The binder covers a largely hydrophobic patch on a FERM domain-containing protein, made up mostly of helices along with neighboring strand and loop residues. It is a nanobody of 124 residues, numbered sequentially like the target rather than by an antibody scheme.

Target sequence: MPNVLKVYLENGQTKAFRFESSTTVKDIVLTLQEKLSIRSIAHFALVLEEQYNLAKIHLLHEEELIAQVVQKRDSHDYRCLFRVCFVPRDPLDLLQEDPVAFEYLYLQVTLGLGEIMV

Starting nanobody: QVQLQESGGGLVQAGDSLRLSCAASGRTDSIFVMGWFRQAPGKEREFVAGISWIGDLTHYADFVKGRFTISRDNVKNTVYLQMNSLKPEDTAVYYCAAVVLRGGSRIGGPIRYWGQGTQVTVSS

Folding the sequences together gives this model.
Amino acid sequence: MPNVLKVYLENGQTKAFRFESSTTVKDIVLTLQEKLSIRSIAHFALVLEEQYNLAKIHLLHEEELIAQVVQKRDSHDYRCLFRVCFVPRDPLDLLQEDPVAFEYLYLQVTLGLGEIMV
Amino acid sequence: QVQLQESGGGLVQAGDSLRLSCAASGRTDSIFVMGWFRQAPGKEREFVAGISWIGDLTHYADFVKGRFTISRDNVKNTVYLQMNSLKPEDTAVYYCAAVVLRGGSRIGGPIRYWGQGTQVTVSS
């Protein structure tokens, strides 16, 4: 779909985001924070997962433009995932401070979808 | 480092119950999740059930819903799988898994530790 980014969530849902030429990775992450009621986005990132080698994950930097990310890549070769990429030093702190983020991390780890960044 | 020891497997008849145990030792203070996987001959290892080491989160594979219950005893560092209404298709080696998180790393993923497995055989 032109100008739509699909982001795959660890709870099995897919969210579709309409974007413009100026939309950044950070813009999408902040929108996801609001939609998911996450208190702190510091643990999360958008990543691209290669469809033919699921062990290869590419971290998207905050300043990258979504239009360029999708233009440079064949959509059949990659999925965009929203993942915990910066694991807290003490998960108990996360449970107390941001239980929604804690449950997300739990699902990511438990369902085996916690693929690791490059 | 975490070591896992399963027990409680055996040969039973369809409709019977079994209770599996998995005791964790070593650096158990960093365990985030424990759970069970199973592998039947010629098949891929598949998720059965998981439980968070803190909090109250559990998750079960669809095929298990209503028949198996996972629980934990944090004092004994042990997780249990109560298996009721067993069917021949539940025949498999059951593996305990523990997941440790390496905090502060953008590249570090969960580290999984596996037990040696315990055989569950359900005859008709």
């Amino acid at each position: 779909m032109p100008n739509v980014l699909k982001v795959y969530l660890e709870n099995g849902q897919t969210k579709a985001f309409r974007f413009e030429s100026s939309t950044t990775v950070k813009d999408i992450v902040l929108t996801l924070q609001e939609k998911l009621s996450i208190r702190s986005i510091a643990h999360f990132a958008l990543v691209l997962e290669e469809q033919y080698n699921l062990a290869k994950i590419h971290l998207l930097h905050e300043e990258e433009l979504i239009a360029q990310v999708v233009q440079k890549r064949d959509s059949h070769d990659y999925r965009c995932l929203f993942r915990v990429c910066f694991v807290p030093r003490d998960p108990l702190d996360l449970l107390q401070e941001d239980p929604v983020a804690f449950e997300y991390l739990y699902l990511q780890v438990t369902l085996g979808l916690g693929e690791i960044m490059v | 480092q975490v070591q896992l020891q399963e027990s409680g497997g055996g040969l039973v008849q369809a409709g019977d119950s079994l209770r599996l145990s998995c005791a964790a030792s070593g650096r158990t203070d960093s365990i985030f999740v424990m759970g069970w996987f199973r592998q039947a001959p010629g098949k891929e290892r598949e998720f059965v059930a998981g439980i968070s080491w803190i909090g109250d989160l559990t998750h079960y594979a669809d095929f298990v819903k209503g028949r198996f219950t996972i629980s934990r005893d944090n004092v004994k560092n042990t997780v249990y799988l109560q298996m009721n209404s067993l069917k021949p298709e539940d025949t498999a080696v059951y593996y305990c898994a523990a997941v440790v998180l390496r905090g502060g790393s953008r590249i570090g993923g969960p580290i999984r530790y596996w037990g040696q497995g315990t055989q569950v055989t359900v005859s008709s």

Every structure and outcome here is computed, not measured in an assay. Each trial mutates the running best and is compared with it.

Trial 1. Binder G55 in CDR2 grazes target L95, while G103 in CDR3 lies lightly against target V87, P88 and R89. How does G55F/G103Q fare?

Prediction: It ranks far lower, and the starting design stays. No reliable pose emerges. Larger side chains may crowd the interface or disfavor backbone shapes that glycine allows, but neither mutation can be singled out.

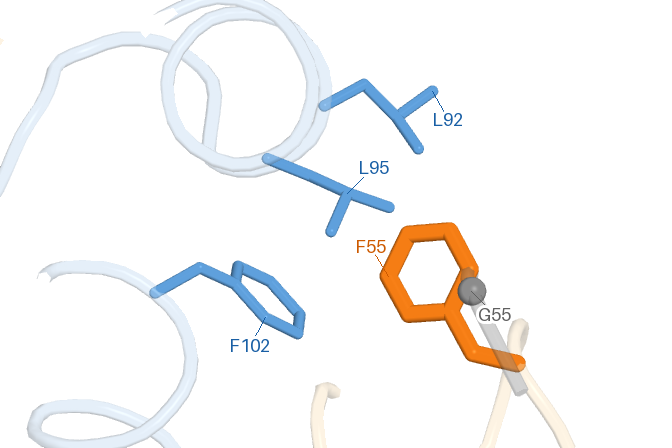
G55F near target L92, L95 and F102, with the old side chain in gray, the new one in orange and target residues in blue. In every panel, a dashed line is a polar contact in that particular model; a bond that most other predictions lack is treated as absent in the text.

Trial 2. Binder L57 in CDR2 rests against target F102, E103 and Y106. What does L57R do?

Prediction: The mutant is predicted to bind more weakly and is dropped. Its placement is too uncertain to assign contacts. Arginine could in principle pair with E103, but leucine probably suits the two aromatic rings better.

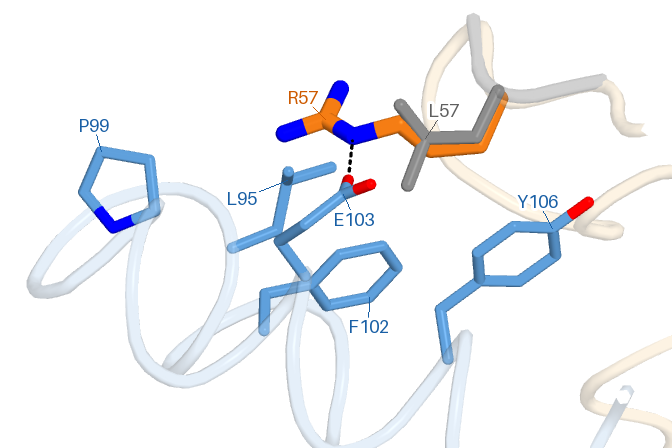
L57R beside target L95, F102, E103 and Y106.

Trial 3. Binder V99 in CDR3 contacts target V109. What follows when V99G removes its side chain?

Prediction: The design ranks higher and becomes the running best. G99 only brushes target L113, but binder V33 now reaches target V109, binder F37 meets target L113, and binder S105 forms a backbone hydrogen bond with target V87. Binder R112 loses its bond to the V109 backbone. Removing bulk may let the surrounding residues settle closer.

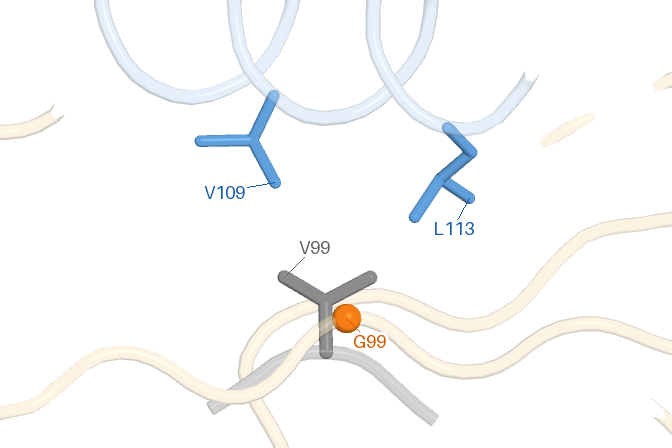
V99G with target V109 and L113.

Trial 4. Binder I107 in CDR3 leans on target C85, and their backbones share a hydrogen bond. Does I107A change the ranking?

Prediction: It ranks about the same, so I107 stays. Alanine keeps both interactions, which suggests they do not need a long side chain.

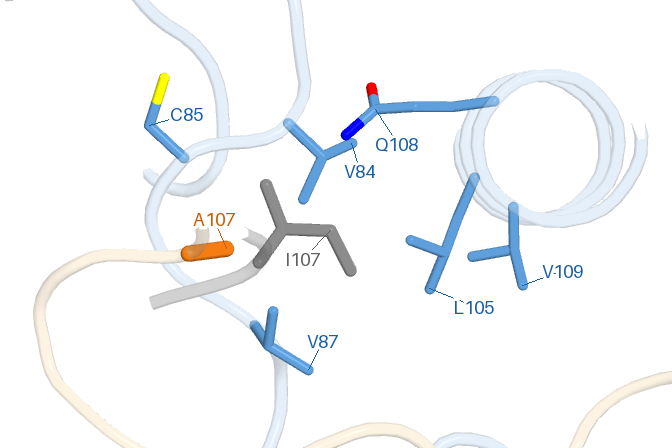
I107A near target V84, C85 and V87.

Trial 5. Binder S52 in CDR2 touches target Y106, and binder R106 in CDR3 lies against target F86. What is the effect of S52A/R106A?

Prediction: Tighter binding is expected, and both mutations carry forward. A52 still touches Y106, A106 makes a backbone hydrogen bond with target C85, and binder P110 reaches target G112. Binder L101 and S105 lose their links to target V87. A less polar neighbor for the tyrosine or a reseated CDR3 could explain the gain; the trial does not separate them.

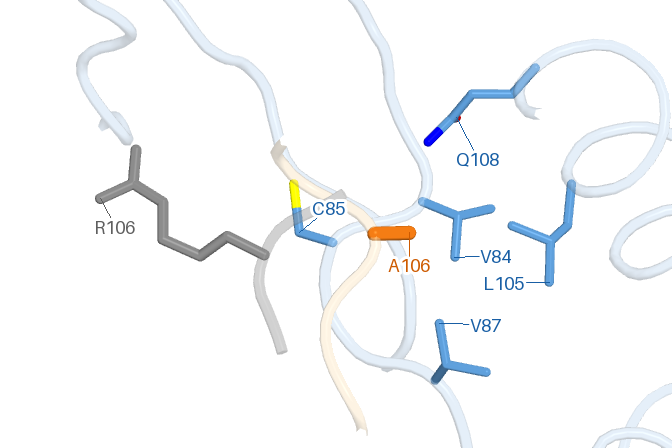
R106A near target V84, C85 and V87, with the old binder laid onto the new pose.

Trial 6. Binder V33 in CDR1 sits against target Y106 and V109. How does the slightly larger side chain of V33I fare?

Prediction: It ranks lower, and valine is retained. Isoleucine keeps both partners and adds target T110 and L113, while binder R112 gains contact with target E115. These additions do not explain the decline, though the extra carbon may strain a close fit.

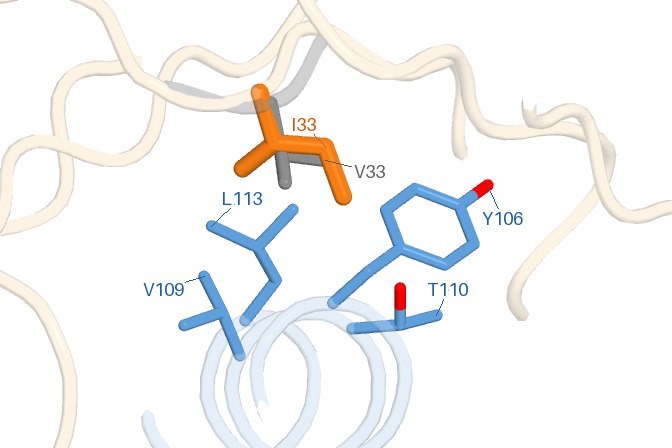
V33I among target Y106, V109, T110 and L113.

Trial 7. Binder F32 in CDR1 nestles among target P91, F102, L105, Y106 and V109. What happens with F32W?

Prediction: Modelled binding weakens, so F32 remains. Tryptophan picks up target L94 but loses Y106 and V109, although binder L101 now touches V109. The larger ring seems to fit this hydrophobic hollow differently, giving up part of the helix face.

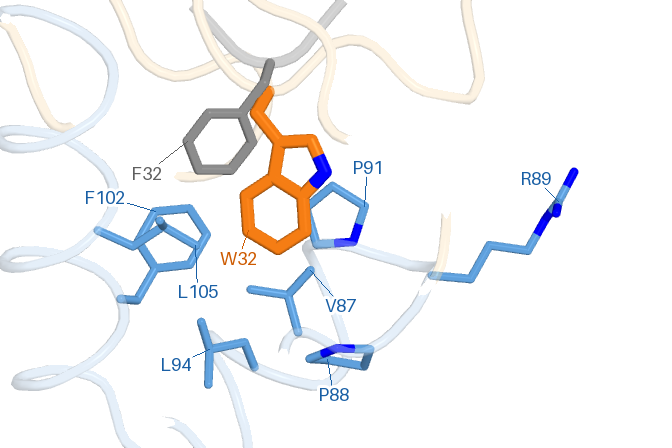
F32W with target P91, L94, F102 and L105.

Trial 8. Binder G50 in CDR2 hydrogen-bonds to target Y106 through its backbone. What comes of G50S?

Prediction: This design is predicted to bind more tightly and takes over as the running best. Serine preserves the backbone bond, adds hydrogen bonds to target Y106 and T110, and sits against T110. Its small hydroxyl group probably helps by satisfying polar partners within a mostly nonpolar patch.

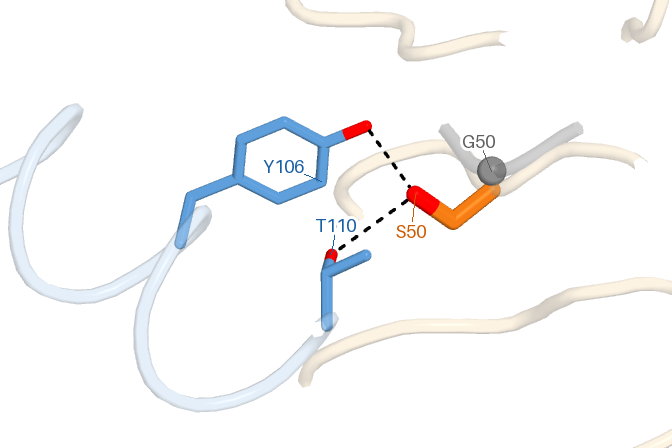
G50S beside target Y106 and T110.

Trial 9. Binder F32 still spans target P91, F102, L105, Y106 and V109. Where does F32P rank?

Prediction: It ranks far lower and is discarded. Proline retains only P91. Binder A52 reaches target F102 and binder L101 reaches target V87 and V109, while binder R112 loses its links to target G112 and M117. Proline likely leaves the hollow underfilled and may also distort CDR1.

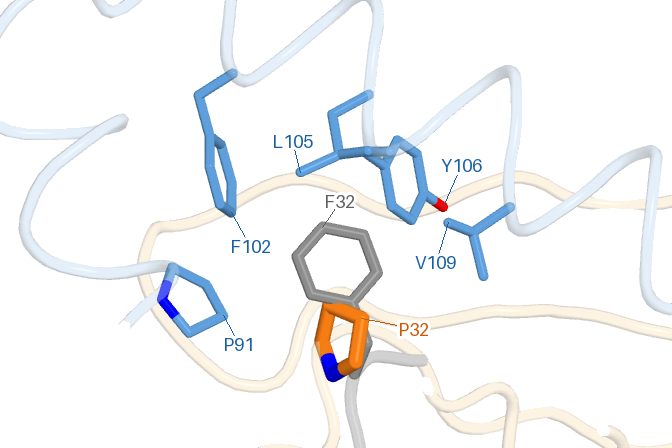
F32P with target P91, F102, L105, Y106 and V109.

Trial 10. Binder G99 makes only slight contact with target L113. What does adding a methyl group through G99A do?

Prediction: Computed binding is essentially unchanged, and glycine stays. Alanine makes fuller contact with L113. Together with trial 3, this suggests room for a methyl group but less tolerance of branched valine.

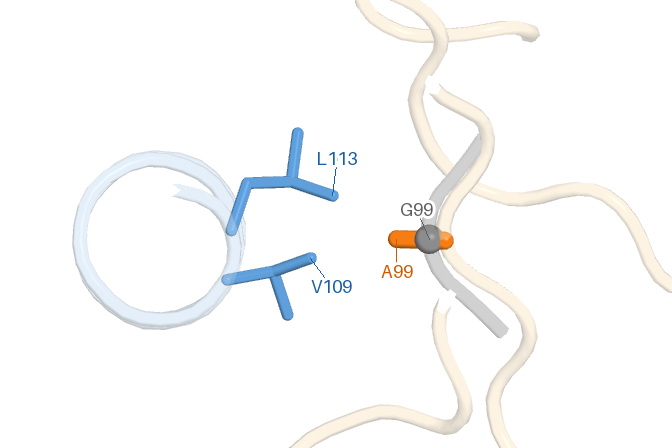
G99A near target V109 and L113.

Trial 11. Binder G55 lies at the edge of target L95. How does G55S compare?

Prediction: The two designs rank about level, and the running best holds. Serine rests on L95 and binder L101 regains target V87, while binder R112 loses target M117. A small side chain appears acceptable here, so glycine is not strictly required.

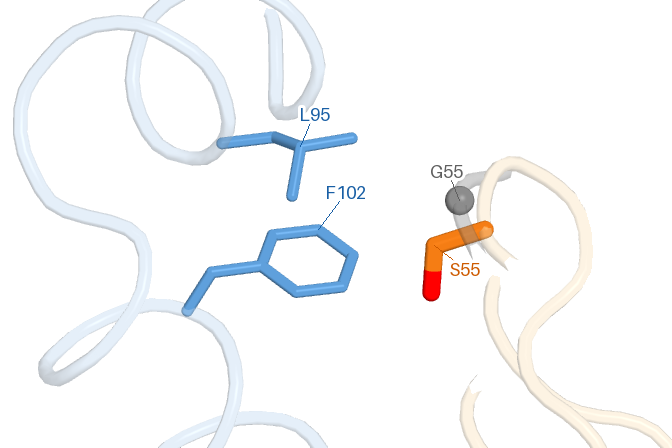
G55S near target L95 and F102.

Trial 12. Binder S50 hydrogen-bonds to target Y106 and T110, and the backbone of binder A106 bonds to target C85 and Q108. What results from S50G/A106P?

Prediction: The pair ranks lower and is not kept. G50 retains only its backbone bond to Y106. P106 touches C85 but loses both hydrogen bonds, consistent with proline having no backbone NH. Binder P110 loses target G112, and binder R112 loses target E115 and M117. Undoing the gain of trial 8 could itself account for the drop, so proline's share is unknown.

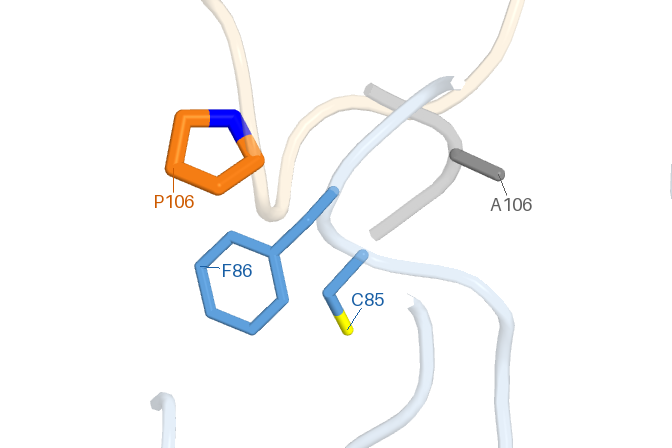
A106P near target C85 and F86, with the old binder laid onto the new pose.

Trial 13. Binder A106 again starts with backbone bonds to target C85 and Q108. What about A106T?

Prediction: Little change in binding is expected, so alanine remains. Threonine keeps the backbone pairing with C85 and adds side-chain hydrogen bonds to the target V84 and C85 backbones, but the Q108 bond disappears. These changes may roughly cancel.

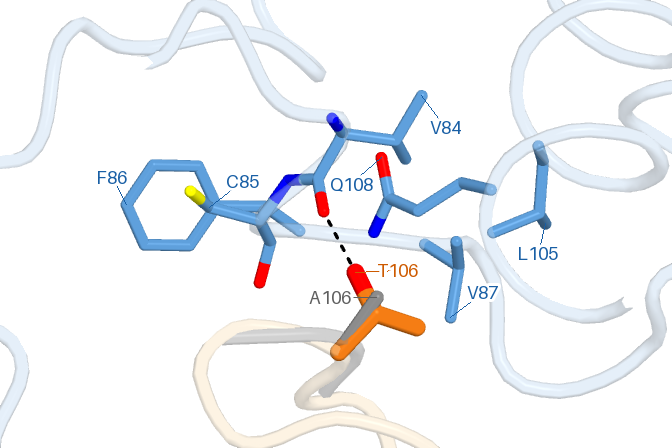
T106 from the A106T mutation, with target V84, C85 and Q108.

Trial 14. Binder F32 occupies the hollow lined by target P91, F102, L105, Y106 and V109, and binder I107 touches target I57 and C85. How does F32I/I107F do?

Prediction: It is predicted to bind far more weakly and is set aside. I32 loses the aromatic partners F102 and Y106, while F107 leaves C85 for target V47, I57, H58 and L59. Binder A52 gains target F102, binder L101 gains target V87, and binder R112 loses its bond to target G112. The other substitutions at 32 make the loss of phenylalanine a plausible cause, but F107 may contribute.

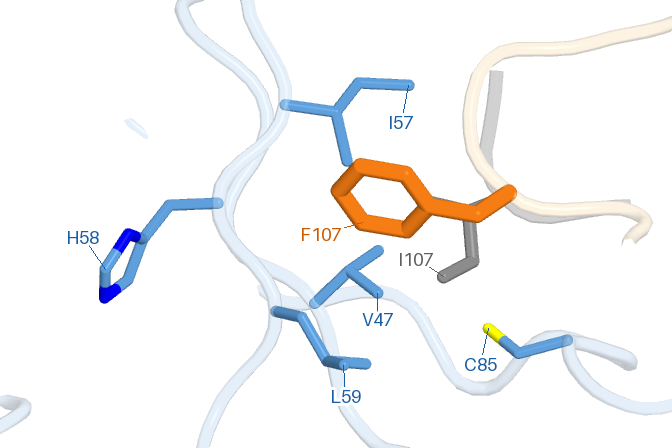
I107F with target V47, I57, H58, L59 and C85.

Trial 15. Binder I51 in CDR2 skims target Y106, and binder G104 in CDR3 pairs its backbone with target V87. What is the outcome of I51P/G104A?

Prediction: The design ranks far lower, leaving the running best in place. Both mutated positions keep their contacts, but binder S50 loses its side-chain interactions with target Y106 and T110. Binder V33, F47 and W114 gain contacts with target L113, L111 and G114, respectively. Proline may disturb the neighboring serine, though the two mutations are not tested apart.

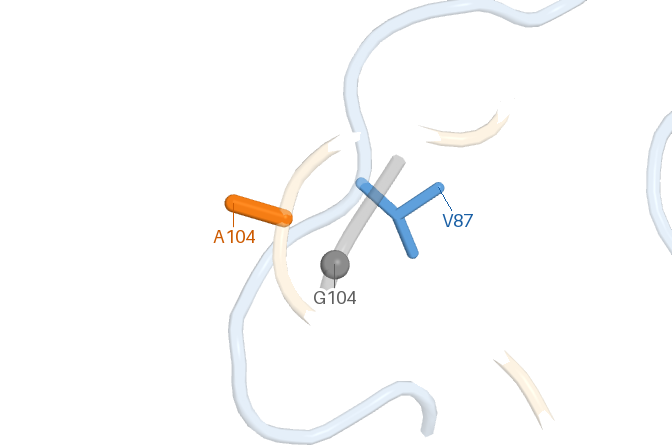
G104A beside target V87.

The best design overall carries G50S/S52A/V99G/R106A. It ranks far higher than the start, and its predicted interface is confident.

Final sequence: QVQLQESGGGLVQAGDSLRLSCAASGRTDSIFVMGWFRQAPGKEREFVASIAWIGDLTHYADFVKGRFTISRDNVKNTVYLQMNSLKPEDTAVYYCAAGVLRGGSAIGGPIRYWGQGTQVTVSS

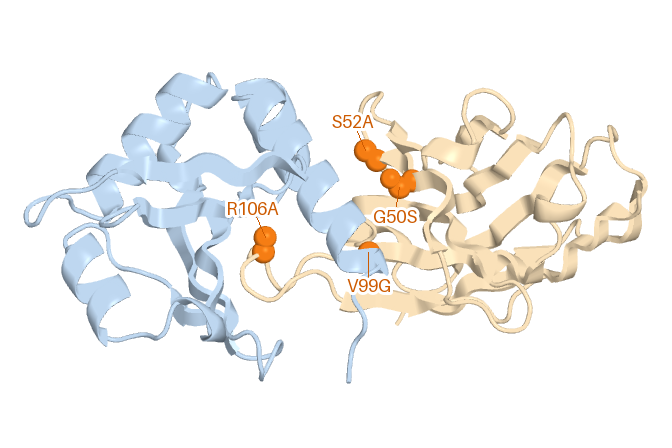
The final complex, with the target in pale blue, the binder in pale orange and side chains that differ from the start as orange spheres.

The predictions favor closely fitted hydrophobic side chains against the target's helical surface from P91 to L113. That means phenylalanine at binder position 32, valine at 33 and leucine at 57, with the untested I54 covering target P91, L92, L95 and F102. Serine at binder position 50 supplies hydrogen bonds to target Y106 and T110. In CDR3, binder G104 and A106 pair their backbones with target V87 and C85, while binder R112 bonds to the backbone of target G112, L113 and E115.

Small residues suit the binder elsewhere: glycine or alanine at 99, glycine or serine at 55, and alanine or threonine at 106. Alanine at 52 is supported only together with R106A. The predictions argue against replacing F32, enlarging V33, putting arginine at 57 or restoring valine at 99. Prolines at 51 and 106 and bulky residues at 55, 103 and 107 also call for caution, although each appears only in a double mutant.